# Side-chain changes in a nanobody designed against a CopY family repressor

The target is a CopY family transcriptional repressor from Flavobacteriia.

Target sequence: MERLTPAEEKVMLRLWKLEKSTVKEIVDLYPNPKPAYNTVSTIVRILERKKFIKHKPMGRGYIYLPKISRDQYRDYLADYILKDYFDGSRNEIVSFYNSTASLSEIL

Starting nanobody (VHH), numbered sequentially along the chain: EVKLVESGGGLVQPGGSLRLSCAASGSISSIYAMGWYRQTPGKQRDLVADILSDGNTSYGDSVKGRFTISRDNTKNTVYLQMNSLKPEDTAVYYCYGLDENAQLYWGQGTQVTVSS

Co-folded model of the target and the binder:
């Protein structure tokens, strides 16, 4: 599985929330100022090429769906963090969370 | 700021070839997708081809097998080899670049005319 760019991740997070959508509906979930339609549509096409997104015809256009679920990508990120930042040690990652405040304070 | 400069357009007879290039300059550190769209008057821009920083390529259906996109990773330059050109390929060709922060960059466009 490939790591998402920040731009790709922002699109995927919105598509995962919508479960299925048009590009316009994805744009509508962005805070103001919203990205241009063509920017989001280009990222969606790239994500489809990377097999994170699939499409189905709907009327004159397309409806887009995740091909990789949020849970699948979450599991990938968790393994990446465990391997690269905790030396593969489950004990260290559990100790980190037990010794620190909530994730919101970390971030 | 990123600037895209296209070159290589022109007039060519049917069956001929052209090679377009697009060089990115400026603050280019995170451009991960580059390629080409084309536009005929009164129509939306259509994807011609693009290439990701990892070398993955994509082509529009009408150019597949005739056009080849490539990237010089050291210069942030992409090339479009256009073979077996048809009158239907006549358009303004726009280079695009996409960075990791969702910024989309466009070149000024170059005219390609395929006419006998």
């Amino acid at each position: 599985m490939e790591r998402l760019t920040p731009a790709e991740e922002k699109v995927m997070l919105r598509l995962w929330k919508l479960e299925k959508s048009t590009v316009k509906e994805i744009v509508d979930l962005y805070p103001n100022p919203k990205p241009a339609y063509n920017t989001v549509s280009t990222i969606v096409r790239i994500l489809e090429r990377k097999k994170f997104i699939k499409h189905k015809p709907m009327g004159r256009g397309y409806i887009y769906l995740p091909k990789i679920s949020r849970d699948q990508y979450r599991d990938y990120l968790a393994d990446y963090i465990l391997k690269d930042y905790f030396d593969g040690s489950r004990n260290e990652i559990v100790s980190f969370y037990n010794s620190t405040a909530s994730l919101s304070e970390i971030l | 700021e990123v600037k895209l400069v296209e070159s290589g357009g022109g007039l060519v007879q049917p069956g001929g070839s052209l090679r377009l290039s697009c060089a990115a300059s400026g603050s280019i550190s995170s451009i991960y997708a580059m390629g080409w769209y084309r536009q005929t008057p009164g129509k939306q821009r259509d994807l011609v081809a693009d290439i990701l920083s990892d070398g993955n390529t994509s082509y529009g259906d009408s150019v597949k097998g005739r056009f080849t996109i490539s990237r010089d990773n050291t210069k942030n330059t992409v090339y479009l080899q256009m073979n077996s050109l048809k009158p239907e390929d006549t358009a303004v060709y726009y280079c695009y670049g996409l960075d990791e922060n969702a910024q989309l960059y466009w070149g000024q466009g170059t005219q390609v005319t395929v006419s006998s």

All structures and effects here are computed, with each change judged by a score for the predicted interface and nothing measured in the laboratory.

## The CDR3 loop

The first variant changes N to Y at position 101 of the binder, in CDR3, where the asparagine only grazes target P6 and A7. The change is predicted to improve binding and is carried forward. The tyrosine rests against target P6. Aromatic rings pair well with proline rings, which probably turns a marginal contact into a useful one.

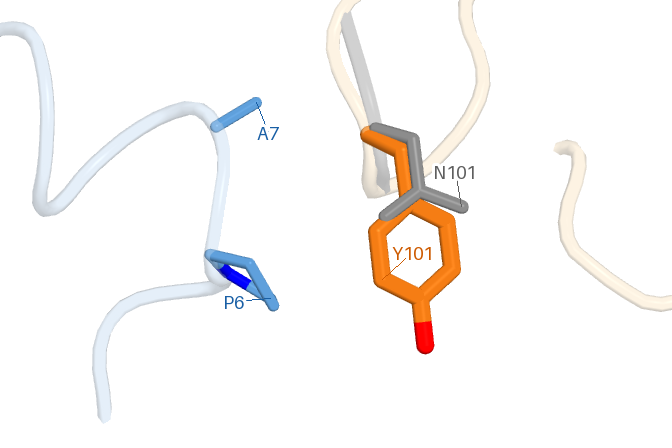
N to Y at binder position 101, with the old side chain in gray, the new one in orange and target P6 and A7 in blue. The close-ups each come from a single predicted structure, whose polar contacts are dashed; some don't hold up in repeat predictions, and the text doesn't count them.

With Y101 in place, the next change is L to M at position 98, a CDR3 leucine that lies against target I43. This variant is inferior by the score, and the leucine stays. The binder cannot be placed reliably, so the methionine's contacts are unknown. Both residues are hydrophobic, but branched leucine may fit this spot better than a longer, more flexible chain.

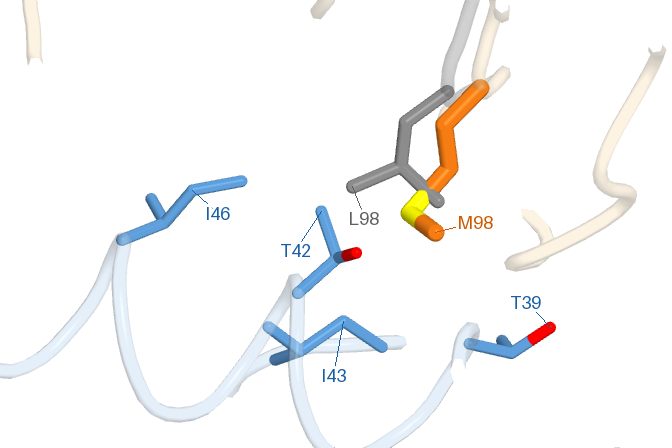
L to M at binder position 98, shown with target T39, T42, I43 and I46.

One residue along, D to F at position 99 replaces an aspartate that has only faint contact with target A7. The modelled interface deteriorates sharply, and the change is dropped. No dependable arrangement of the complex emerges, and so slight an original contact does not explain the loss. The aspartate may instead help to hold CDR3 in shape.

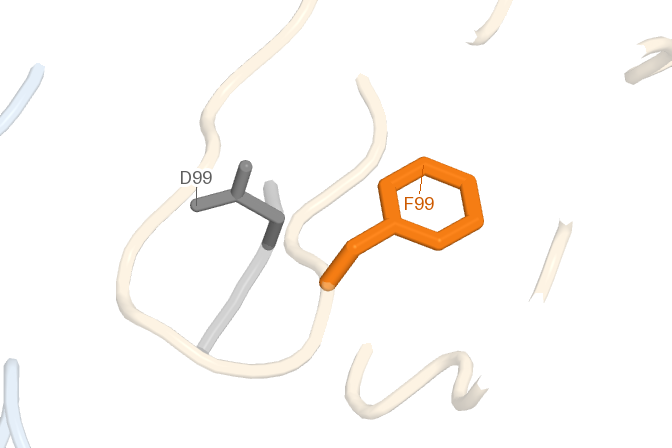
D to F at binder position 99, with no target residue near enough to be drawn.

## Nonpolar contacts of CDR2 and CDR3

In CDR2, L to F at position 52 puts an aromatic ring where leucine nestles against target I46 and R49. This is predicted to impair binding severely, so L52 is retained. The resulting model is too uncertain to assign contacts. Because phenylalanine is also hydrophobic, its bulk and flat shape are the more likely problem.

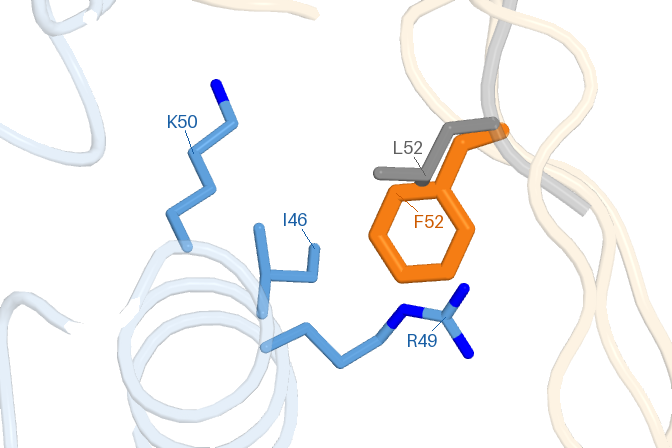
L to F at binder position 52, beside target I46, R49 and K50.

The change of A to Y at position 102 enlarges a small CDR3 residue that sits against target A7. By the score, the variant is far inferior to the best design so far, and it is set aside. It yields no trustworthy binding geometry. One plausible reading is that a rigid ring cannot be accommodated where the loop runs close to the target.

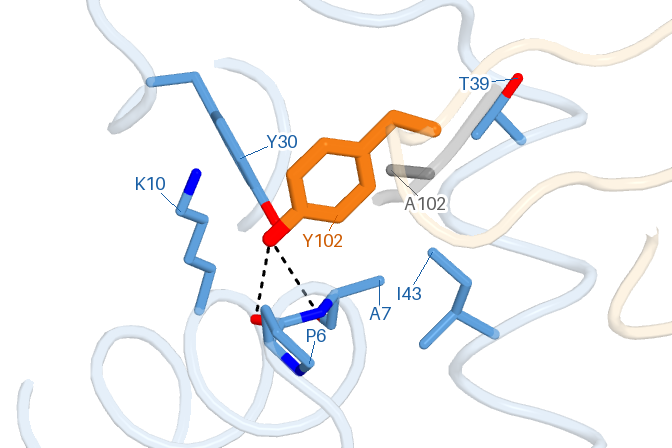
A to Y at binder position 102, among target P6, A7, K10, Y30, T39 and I43.

Next comes E to I at position 100. This CDR3 glutamate contacts target T5, and its backbone forms a hydrogen bond with the backbone of target A7. The change is predicted to boost binding and joins Y101 in the best design so far. Isoleucine preserves these interactions and also reaches target P6. A branched, nonpolar side chain probably suits the threonine methyl group and the proline ring better than a carboxylate does.

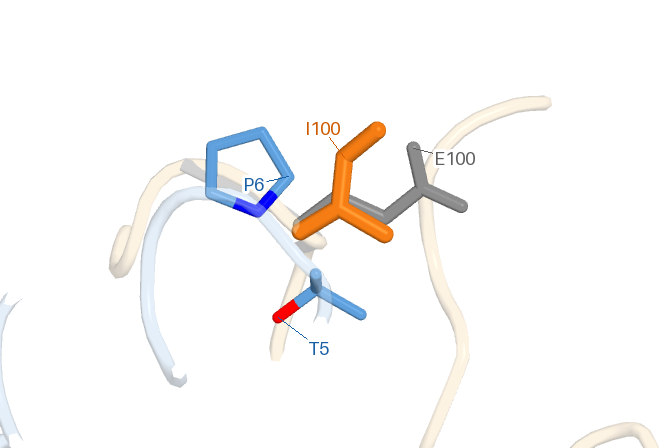
E to I at binder position 100, next to target T5 and P6.

Toward the end of CDR3, L to P at position 104 alters a leucine that leans on target N38 and T39. The substitution is expected to hurt considerably and is not kept. The prediction does not settle on a credible complex. Proline restricts the backbone, lacks an amide hydrogen and has less reach than leucine, so it could both distort the loop and give up the contact.

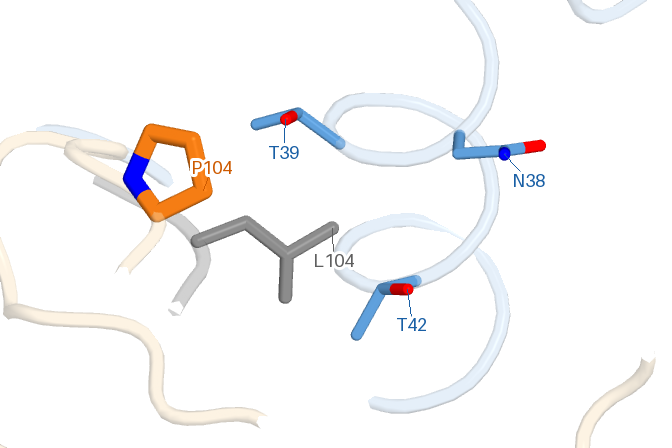
L to P at binder position 104, with target N38, T39 and T42.

## CDR3 position 102 and the edge of CDR2

Changing A to G at position 102 removes the methyl group of the alanine that rests against target A7. The modelled interface improves, and the best design so far now carries I100, Y101 and G102. Glycine makes only glancing contact with target A7, T39 and I43, so added packing does not account for the gain. It may let the loop sit more comfortably against the target, or allow backbone angles that other residues disfavor.

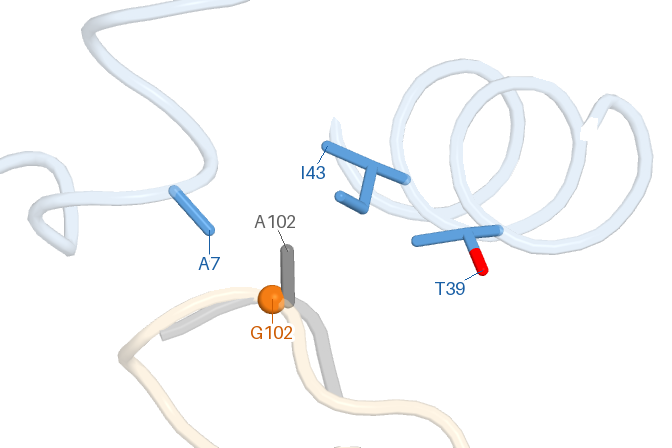
A to G at binder position 102, near target A7, T39 and I43.

From that design, G to N at position 102 introduces a polar amide where glycine skims target A7, T39 and I43. This is predicted to diminish binding greatly, and glycine remains. The asparagine presses against target A7, while binder Y101 loses its contact with target P6. Making room for the side chain appears to shift the loop at its neighbor's expense.

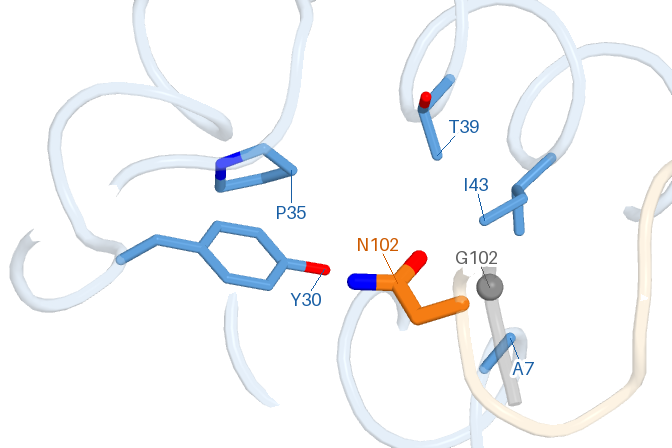
G to N at binder position 102, shown with target A7, Y30, P35, T39 and I43.

In CDR2, T to A at position 57 trims a threonine that just brushes target R49. Predicted binding is essentially unchanged, and the design keeps T57. Alanine has the same marginal contact with that arginine, which suggests that the threonine's hydroxyl and methyl groups contribute little to the interface.

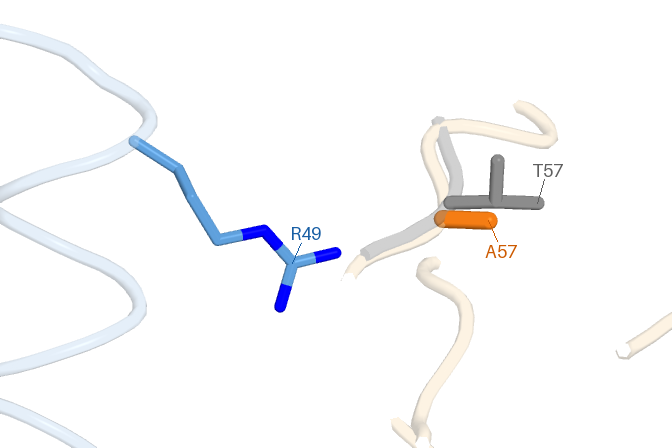
T to A at binder position 57, beside target R49.

Back in CDR3, G to S at position 102 adds a small hydroxyl-bearing side chain at the glycine's light contact with target A7, T39 and I43. The score marks this variant as inferior, and it is not adopted. Serine grazes the same residues and also target K10, without a firm interaction. The contacts do not explain the decline, although it is consistent with a need for glycine's flexibility or minimal size.

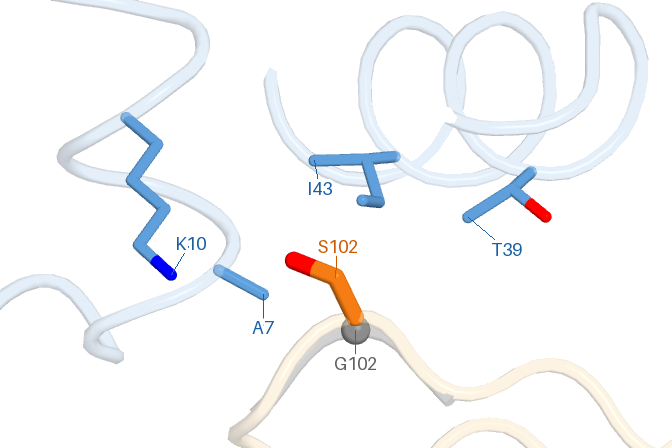
G to S at binder position 102, near target A7, K10, T39 and I43.

## The surfaces around target R49 and A7

The change of D to W at position 50 replaces a CDR2 aspartate that forms a salt bridge with target R49. The modelled interface deteriorates markedly, so D50 stays. Tryptophan lies against target I46 and R49 but cannot pair with the arginine's charge. Binder L52 and S58 also lose their packing against target R49, and binder N56 loses its hydrogen bond to it. The large indole seems to disrupt the whole group of CDR2 residues that holds this arginine.

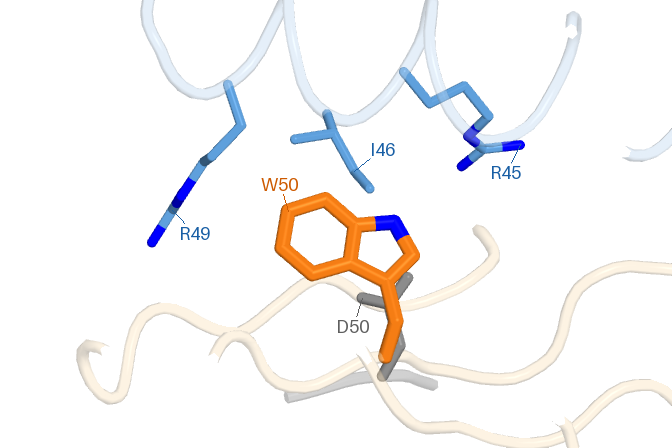
D to W at binder position 50, with target R45, I46 and R49.

In CDR3, I to H at position 100 exchanges the isoleucine that contacts target T5 and P6 and shares a backbone hydrogen bond with target A7. The change is expected to hurt, and isoleucine is kept. Histidine maintains the backbone bond and the T5 contact but, like the original glutamate, does not pack against P6. Together these variants suggest that nonpolar contact with the target proline gives isoleucine its advantage.

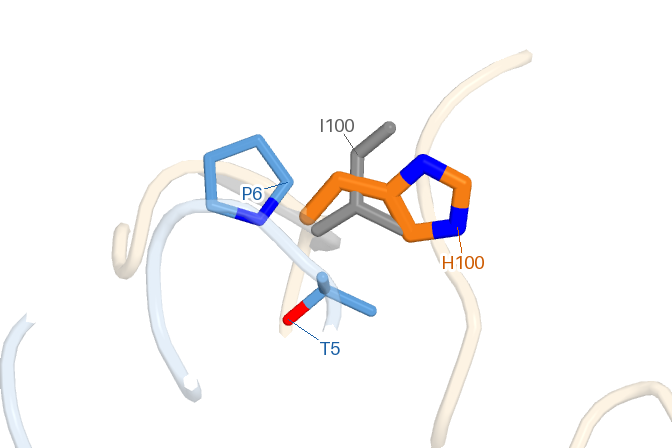
I to H at binder position 100, next to target T5 and P6.

With L to E at position 52, a negative charge takes the place of the CDR2 leucine that touches target I46 and R49. This variant is far inferior by the score and is discarded. Glutamate lies along target R49 and forms a salt bridge with it, but no longer packs against target I46. Binder N56 trades its hydrogen bond to R49 for a packing contact, binder S58 loses its packing there, and binder Y96 gains a hydrogen bond to target R45. The new polar interactions apparently cannot make up for the lost hydrophobic contact and the rearrangement nearby.

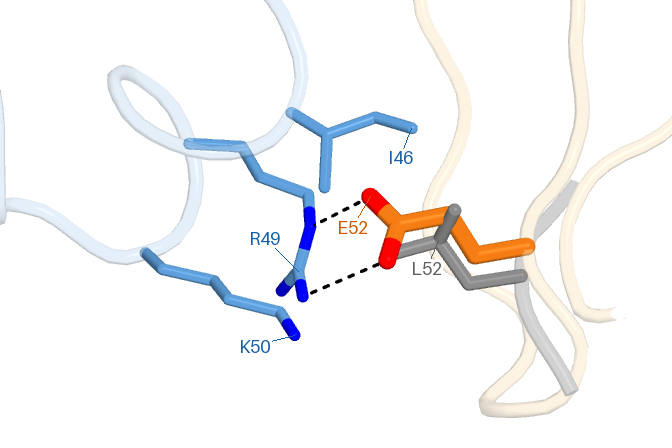
L to E at binder position 52, beside target I46, R49 and K50.

Another variant changes L to I at position 52, keeping the size and nonpolar character of the residue that meets target I46 and R49. It is predicted to impair binding, and leucine again stays. Isoleucine contacts the same target residues, but the hydrogen bond from binder N56 to target R49 disappears. Moving the branch closer to the backbone may nudge the arginine or the loop enough to spoil that bond.

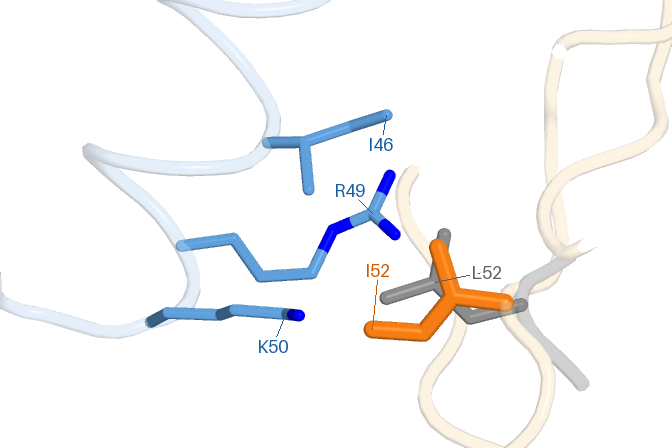
L to I at binder position 52, shown with target I46, R49 and K50.

In CDR3, G to E at position 102 places a long acidic side chain where glycine only lightly meets target A7, T39 and I43. The change is predicted to diminish binding and is not carried forward. Glutamate nevertheless makes close contact with target A7, K10, Y30 and I43, including a salt bridge to K10 and a hydrogen bond to Y30. These contacts alone do not explain the result. They may partly offset the cost of losing glycine, which would account for glutamate faring less poorly than the smaller asparagine.

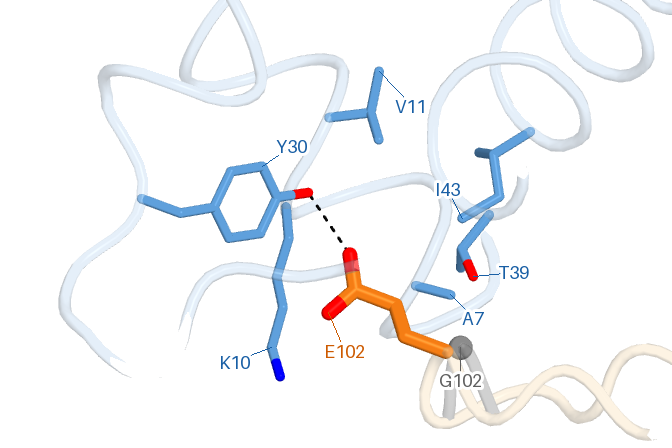
G to E at binder position 102, among target A7, K10, V11, Y30, T39 and I43.

The change of L to Q at position 52 sets a neutral amide where leucine lies against target I46 and R49. It is expected to hurt substantially, and the best design so far stands. Glutamine contacts target R49 and hydrogen bonds to it, but the packing against target I46 is gone. Binder N56 loses its hydrogen bond to R49, while binder S58 switches from packing against the arginine to hydrogen bonding with it. Since glutamine and glutamate fare alike, the loss of a well-fitted hydrophobic group is a likelier cause than charge.

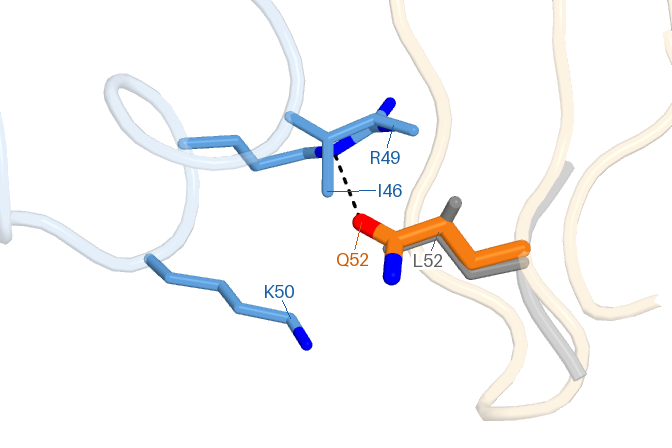
L to Q at binder position 52, near target I46, R49 and K50.

Changing D to E at position 50 lengthens, by one methylene group, the CDR2 side chain that forms a salt bridge with target R49. The modelled interface deteriorates greatly, and aspartate is retained. Glutamate forms salt bridges with target R45 and R49. Elsewhere, however, the hydrogen bonds from binder Y32 to target E8 and from binder N56 to target R49 are lost, as is the packing of binder Y96 against target T42. The longer chain probably shifts how the nanobody sits, with costs across the interface.

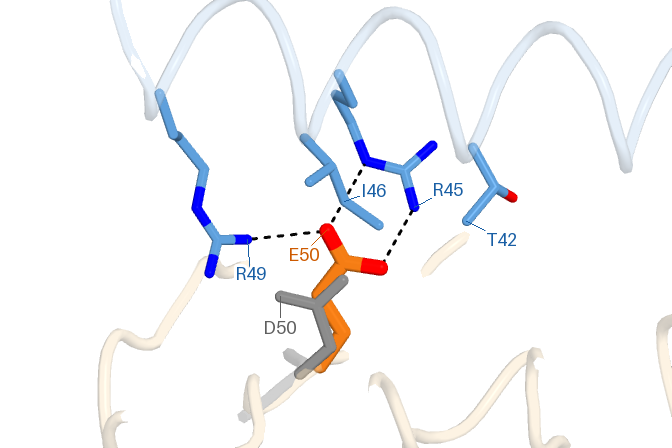
D to E at binder position 50, with target T42, R45, I46 and R49.

## The whole interface

The best design overall combines three CDR3 changes: E to I at position 100, N to Y at position 101 and A to G at position 102. It is far superior to the starting design by the score, although its interface is predicted with only moderate confidence.

Final sequence: EVKLVESGGGLVQPGGSLRLSCAASGSISSIYAMGWYRQTPGKQRDLVADILSDGNTSYGDSVKGRFTISRDNTKNTVYLQMNSLKPEDTAVYYCYGLDIYGQLYWGQGTQVTVSS

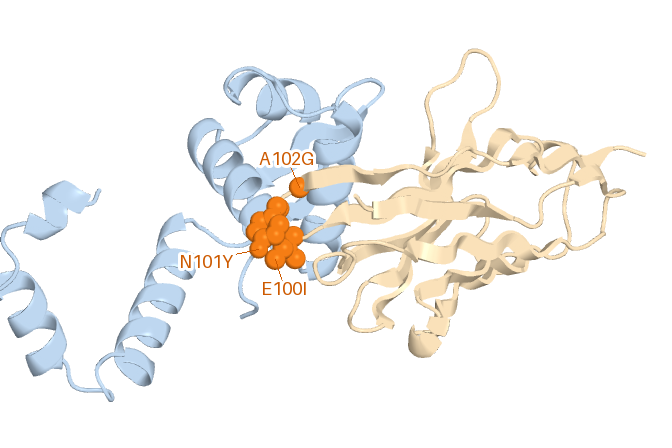
The final complex, with the target in pale blue, the binder in pale orange and the side chains that differ from the start as orange spheres.

The modelled site is largely helical, with target T5 contributed by a loop. Around target T5, P6 and A7, the predictions favor a branched hydrophobic residue at binder position 100, a tyrosine ring at 101 and glycine at 102. Binder I100 and Y101 cover the target proline, while the backbone of I100 bonds to target A7. Every side chain tried at position 102 is predicted to bind less well than glycine, even one that adds a salt bridge.

Around target I46 and R49, the predictions favor a short acidic side chain at binder position 50 and leucine at 52, with binder N56 and S58 also holding the arginine. Along target N38, T39 and I43, they favor keeping binder L104 and L98. Binder D99 is also preferred despite its minimal contact, though each of these three positions is tested with only one alternative. Binder Y32 contacts target T5, E8 and I46, and binder Y37, L47, Y96 and W106 line the stretch containing target N38, T42 and R45, but no variant tests their contribution.

The predictions disfavor aromatic bulk at binder positions 50, 52, 99 and 102, polar residues at 52 and proline at 104. Even conservative replacements at 50, 52 and 98 are expected to hurt. Overall, they favor added nonpolar contact at target P6 with the existing fit left intact, over new salt bridges or hydrogen bonds that come at the cost of that fit.